The starting design was a 112-residue nanobody that, when modelled, found no well-defined seat on its target, a GFA family protein from Pseudomonadota. All structures and outcomes here were computed, not measured, with each mutation's effect inferred from the predicted interface.

Target: MNGGCLCGYIRYHVSAAVLDAGYCHCRLCQKSSGAPVLAWATVATSAFAYTSGSPAVFHSSATAQREFCPHCGTQLVFRHSREPDWLDFTMASLDEPAQLPPQYHIWIQSRLAWLHLDDTLPQYADSGPDGIYSEINKKVLRR

Starting nanobody: EVQLVESGGGLVQAGGSLRLSCVASGIESLSVIVAWYRQPPGNERDWVATIFPVGAIYADSVKGRFTVSRDNAKNTLYLQMNSLEPEDTATYYCWDRVKDIWGQGTLVTVSS

Residues are numbered sequentially along each chain, not by an antibody scheme. Every mutation was made in the parent, meaning the best nanobody so far.

## Mutant 1

T50G and V54N altered CDR2, and R97L altered CDR3. None of the old residues had assignable contacts. Together the mutations worsened predicted binding and were dropped. The pose remained too uncertain to explain why.

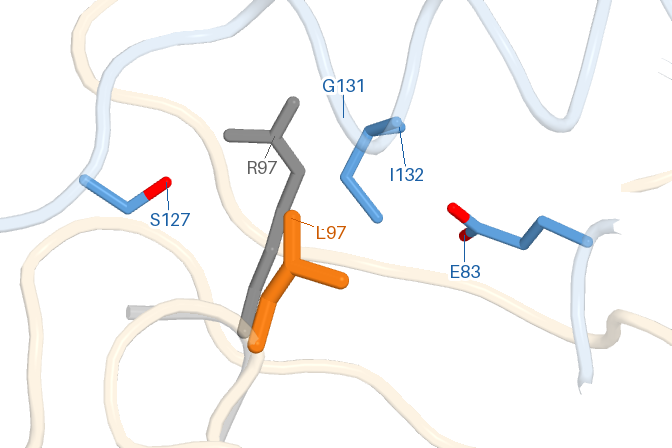
R97L near target Glu83, Ser127 and Ile132 (blue), with the old side chain gray, the new one orange and the parent laid onto the mutant's pose. Dashes in these pictures mark polar contacts in a single prediction; the text counts only contacts that most of the models share.

## Mutant 2

R97L alone removed the charge of a residue with no known partner. Put simply, the nanobody was predicted to stick less tightly, and arginine stayed. Again, no reliable pose emerged.

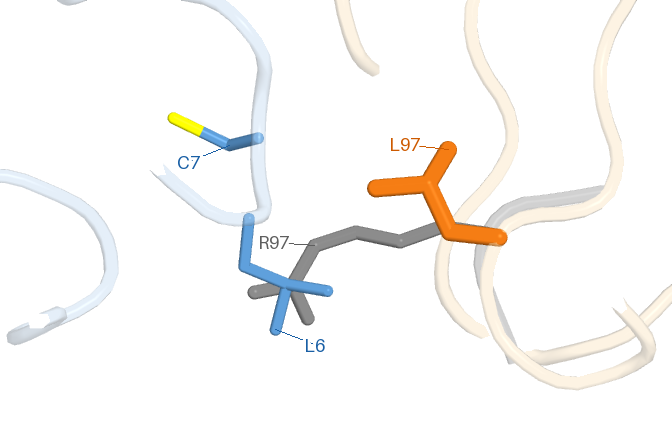
R97L near target Leu6 and Cys7, with the parent laid onto the mutant's pose.

## Mutant 3

E28Y replaced a CDR1 glutamate, likewise unplaced, with an aromatic residue. In its presence, modelled binding appeared diminished, and the parent stood. The still unsettled pose offered no explanation.

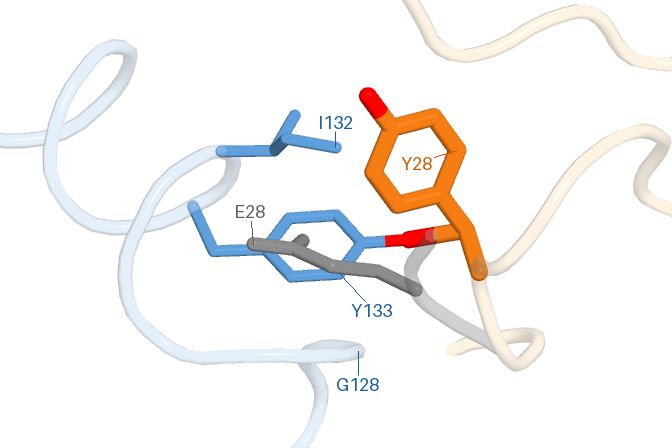
E28Y near target Gly128, Ile132 and Tyr133, with the parent laid onto the mutant's pose.

## Mutant 4

Consider V98F, which enlarged a CDR3 valine that had no defined contacts. It greatly improved predicted binding and was carried forward. The nanobody now took a definite pose, with Phe98 against target Tyr104, Ile106, Tyr124 and Gly128. The ring probably anchored it by covering an aromatic, hydrophobic patch too broad for valine.

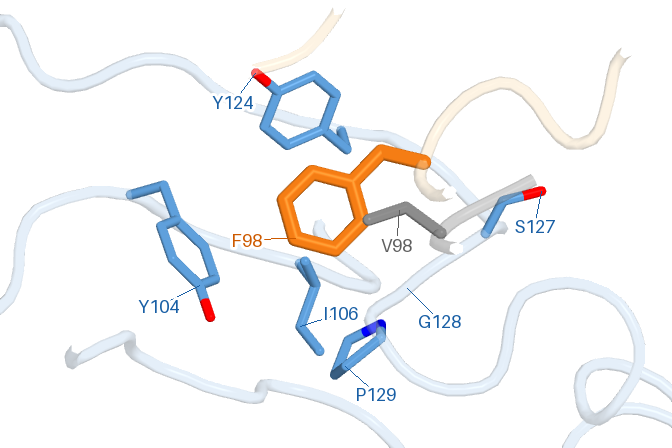
V98F among target Tyr104, Ile106, Tyr124 and Gly128.

## Mutant 5

I33V shortened a CDR1 residue resting on target Tyr104, while I57L reshaped a CDR2 residue against target Leu19, Ala44, Asp85 and Trp86. This mutant was predicted to stick more tightly and became the parent. Val33 only grazed target Asp20, and Leu57 kept every partner but Asp85, so the contacts did not explain the gain.

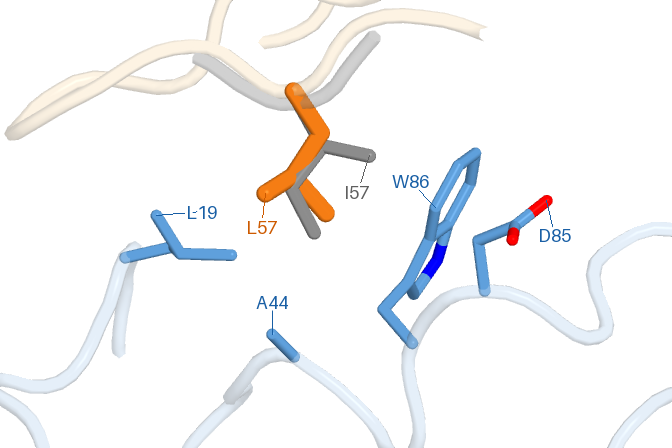
I57L beside target Leu19, Ala44, Asp85 and Trp86.

## Mutant 6

V32P changed a CDR1 valine that lay against target Tyr104 and Tyr124, its backbone hydrogen-bonded to the latter. D100G removed a CDR3 aspartate hydrogen-bonded to target Ser134. With both present, modelled binding appeared weaker, and neither was kept.

Pro32 retained both tyrosines but lost the hydrogen bond, and Gly100 merely brushed target Ile132. Binder Ser31 left target Tyr124, although binder Trp95 and Phe98 gained contacts. The lost bonds may have mattered, but neither mutation could be blamed individually.

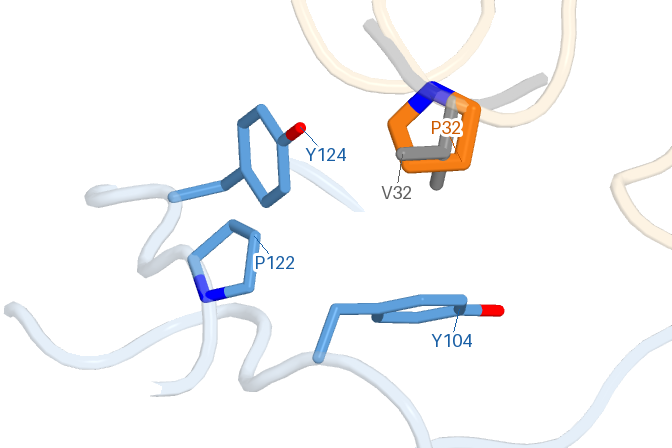
V32P beside target Tyr104, Pro122 and Tyr124.

## Mutant 7

Consider V32P again, now with V54L and A56I in CDR2. Val32 lay on the two target tyrosines, Val54 met target Leu19 through packing and a backbone hydrogen bond, and Ala56 skimmed that leucine. The trio improved predicted binding and entered the parent.

The pose shifted. Leu54 kept its hold on Leu19 and added target Val18, Asp20 and Gln103, whereas Pro32 and Ile56 found no new partners. Binder Leu57 reached target Asp85, and binder Phe98 formed a backbone hydrogen bond with target Gly128. The longer reach of Leu54 plausibly contributed.

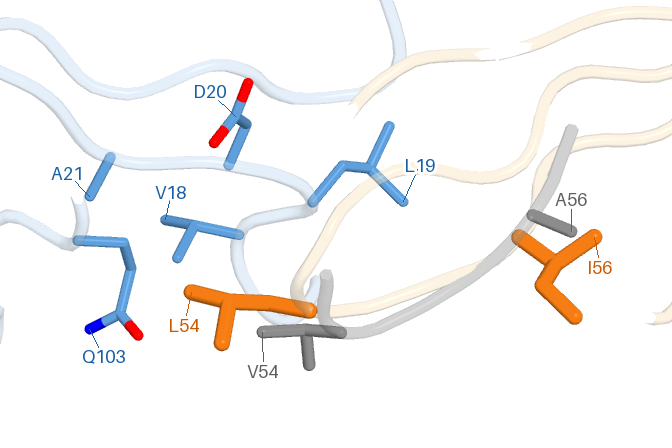
V54L and A56I near target Val18, Leu19, Asp20 and Gln103.

## Mutant 8

P53G removed a CDR2 proline resting on target Asp20, and L57V shortened the leucine spanning target Leu19, Ala44, Asp85 and Trp86. Put simply, the predicted grip was far looser, and both were discarded. Gly53 hydrogen-bonded to Asp20 through its backbone, but Val57 lost Ala44 and Asp85. A floppier loop, thinner packing or both could have been responsible.

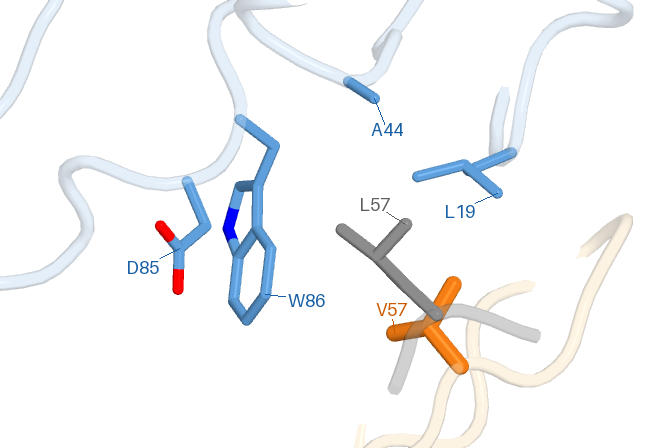
L57V beside target Leu19, Ala44, Asp85 and Trp86.

## Mutant 9

F52Y added a hydroxyl to a CDR2 ring nestled among target Leu19, Asp20, Thr42 and Trp86, while I56L changed a residue at the edge of Leu19. In their presence, computed binding appeared greatly diminished, and the parent was retained.

Tyr52 hydrogen-bonded to Trp86 instead of packing against it, and binder Thr50 lost that tryptophan too. Leu56 stayed peripheral. The hydroxyl may have disturbed a snug nonpolar fit.

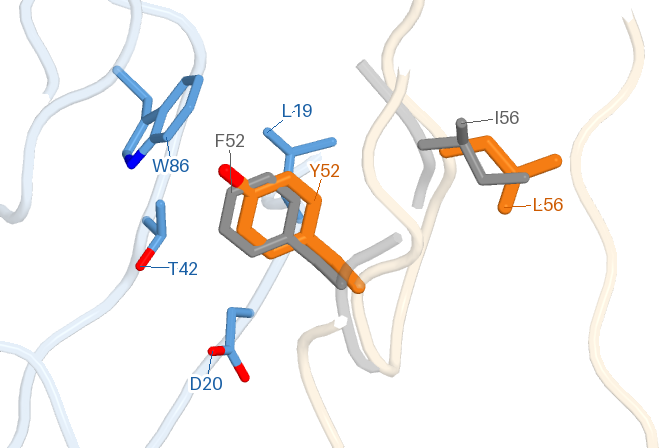
F52Y and I56L near target Leu19, Asp20, Thr42 and Trp86.

## Mutant 10

Consider P53R, L54Y and R97F together. Pro53 had touched target Asp20, Leu54 had covered target Val18 to Asp20 and Gln103, and Arg97 had formed a salt bridge with target Glu83 while leaning on Pro129. Predicted binding worsened sharply, and the set was dropped.

Arg53 gained a salt bridge to Asp20, but Phe97 forfeited the one to Glu83, and Tyr54 lost Val18 and Asp20. The new charge pair apparently could not offset these losses.

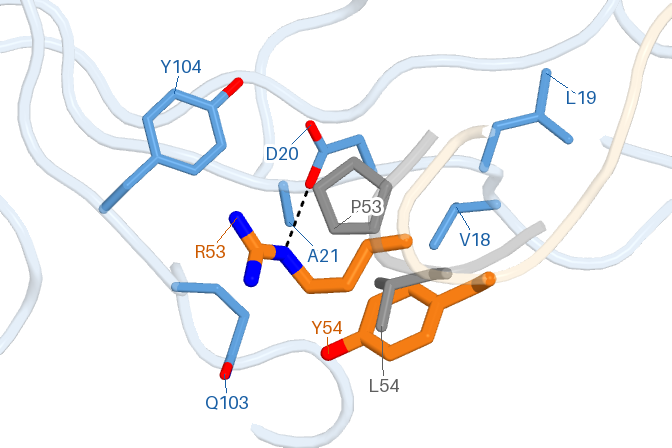
L54Y and P53R near target Val18, Leu19, Asp20 and Gln103.

## Mutant 11

S29P changed a CDR1 serine with no lasting contact. In CDR3, W95Y and D100G changed residues that respectively pressed on and brushed target Ile132. The mutant was predicted to stick about as before, so the parent stayed. None of the new residues engaged the target steadily, suggesting that contact with Ile132 was dispensable.

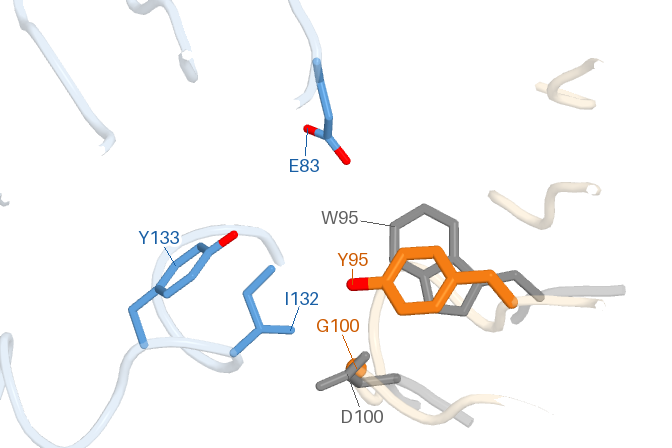
D100G and W95Y near target Glu83, Ile132 and Tyr133.

## Mutant 12

L57T put a small polar residue where leucine had met target Leu19, Ala44, Asp85 and Trp86. In its presence, modelled binding appeared much weaker, and leucine was kept. Thr57 reached only Leu19, and binder Phe98 lost its hydrogen bond to target Gly128. This largely hydrophobic patch probably needed more nonpolar bulk than threonine supplied.

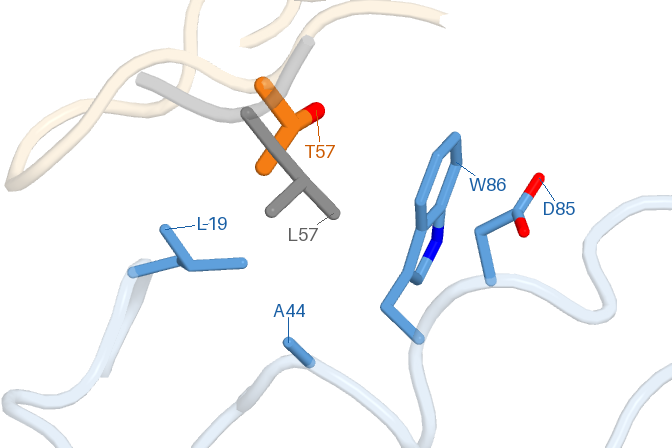
L57T beside target Leu19, Ala44, Asp85 and Trp86.

## Mutant 13

Consider L54V, which restored the original valine where leucine touched target Val18, Leu19, Asp20 and Gln103. It greatly worsened predicted binding and was not adopted. Val54 kept only Leu19, backbone bond included, and packing thinned at binder Leu57 and Phe98, although binder Arg97 gained a salt bridge to target Asp88. This reversion isolated the value of Leu54, whose extra carbon likely let it span the site.

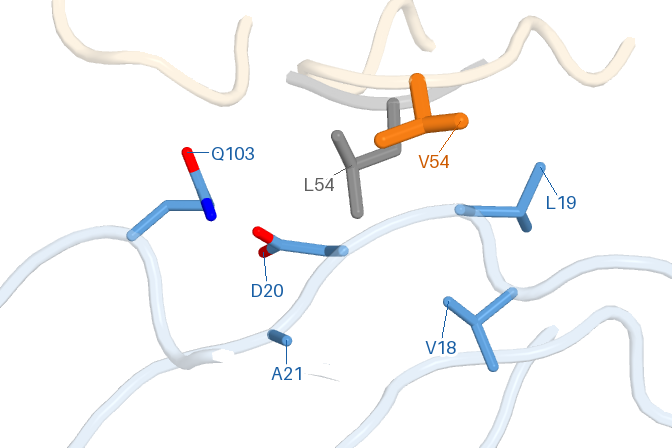
L54V beside target Val18, Leu19, Asp20 and Gln103.

## Mutant 14

V33I and D100G altered two marginal residues, the valine grazing target Asp20 and Tyr104 and the aspartate grazing target Ile132. Put simply, the predicted hold was about the same, and the parent remained. Ile33 skimmed the same partners and Gly100 skimmed target Gly128 to Asp130, so both positions seemed to bear little load.

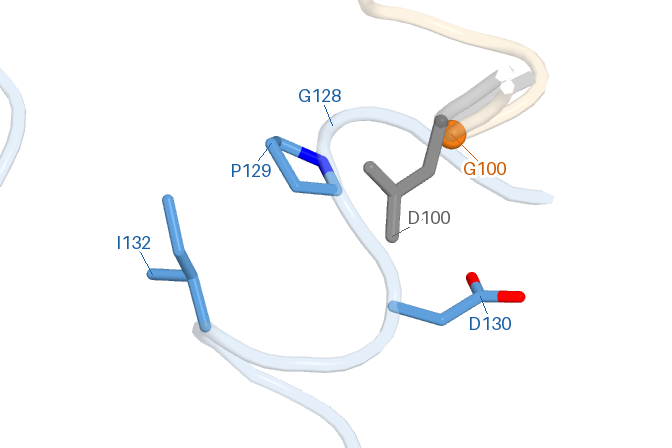
D100G near target Gly128, Pro129, Asp130 and Ile132.

## Mutant 15

R97E reversed the charge of the arginine that paired with target Glu83 and lay on Pro129, while D100I replaced the aspartate near target Ile132. With these mutations, computed binding appeared reduced, and both were set aside. Glu97 sat close to the like-charged Glu83, Ile100 had no stable partner, and binder Phe98 lost its backbone bond. Trading attraction for repulsion was a likely cause, though not isolated.

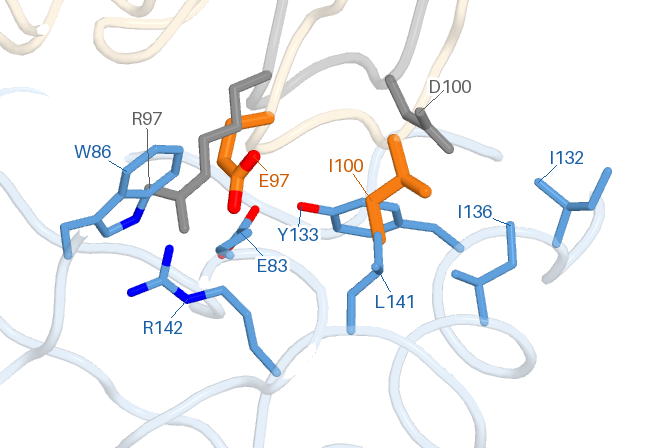
R97E and D100I near target Glu83, Trp86 and Ile132.

## Mutant 16

Consider F52Y with L54Y. Both old residues touched target Leu19 and Asp20, with Phe52 also reaching Thr42 and Trp86, and Leu54 reaching Val18 and Gln103. The pair made predicted binding far worse and was rejected.

Tyr54 added hydrogen bonds to target Pro101 and Gln103 but lost Val18, while binder Tyr52 and Thr50 both parted from Trp86. New polar bonds again seemed a poor exchange for nonpolar packing.

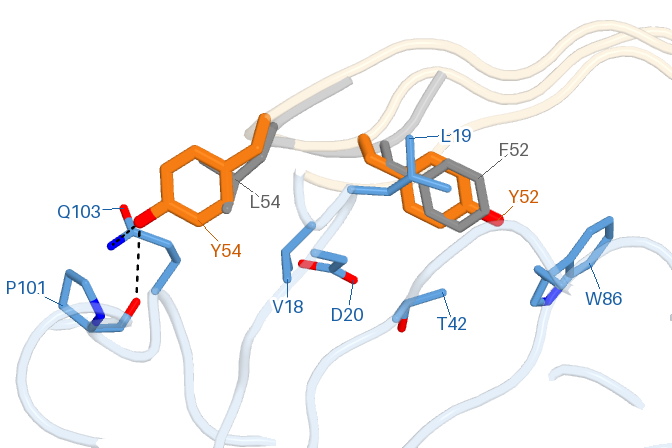
L54Y and F52Y near target Leu19, Trp86, Pro101 and Gln103.

## Mutant 17

F52Y, at the ring beside target Trp86, was paired with F98L, at the ring covering target Tyr104, Ile106, Tyr124 and Ser127 to Pro129. The nanobody was predicted to stick far less tightly, and the parent stood. Tyr52 again lost Trp86, while Leu98 kept only the two tyrosines and lost the backbone bond to Gly128. Both aromatic anchors were probably weakened, in unknown proportions.

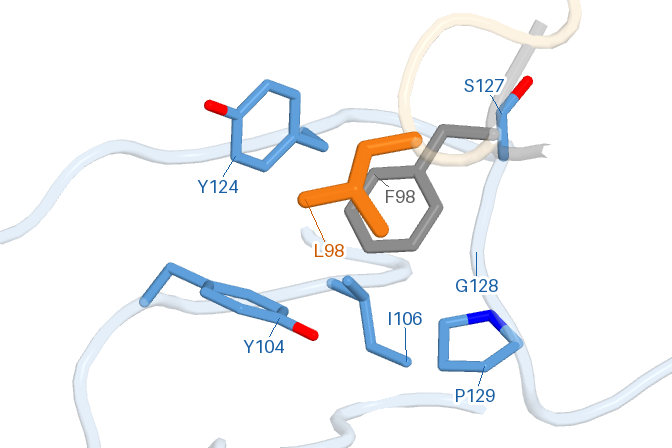
F98L among target Tyr104, Ile106, Tyr124 and Pro129.

## The final design

The best design was mutant 7, carrying V32P, I33V, V54L, A56I, I57L and V98F. It had a confidently modelled interface and far better predicted binding than the start.

Final nanobody: EVQLVESGGGLVQAGGSLRLSCVASGIESLSPVVAWYRQPPGNERDWVATIFPLGILYADSVKGRFTVSRDNAKNTLYLQMNSLEPEDTATYYCWDRFKDIWGQGTLVTVSS

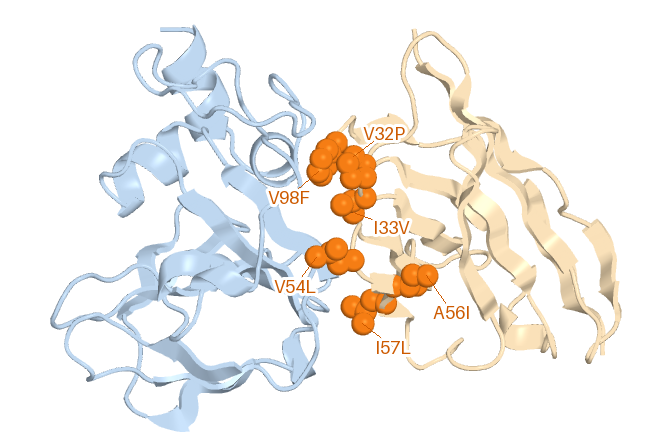
The final complex, with the target pale blue, the binder pale orange and side chains that differ from the start as orange spheres.

The predictions favored a binder covering two largely hydrophobic regions. On the target's Tyr104, Ile106 and Tyr124 patch, they favored an aromatic ring at binder position 98, flanked by Pro32. Around target Leu19 and Trp86, they favored phenylalanine at binder position 52 and leucines at 54 and 57, supported by Thr50, Pro53 and framework Trp47. A positive charge at 97 appeared to suit target Glu83, while binder positions 29, 33, 95 and 100 tolerated some change.

The predictions most clearly disfavored a shorter side chain at 54 and a small polar one at 57. On the evidence of combined mutations only, they also argued against tyrosine at 52 or 54, glutamate at 97 and leucine at 98. Overall, they favored preserving close nonpolar packing over adding hydrogen bonds or salt bridges at its expense.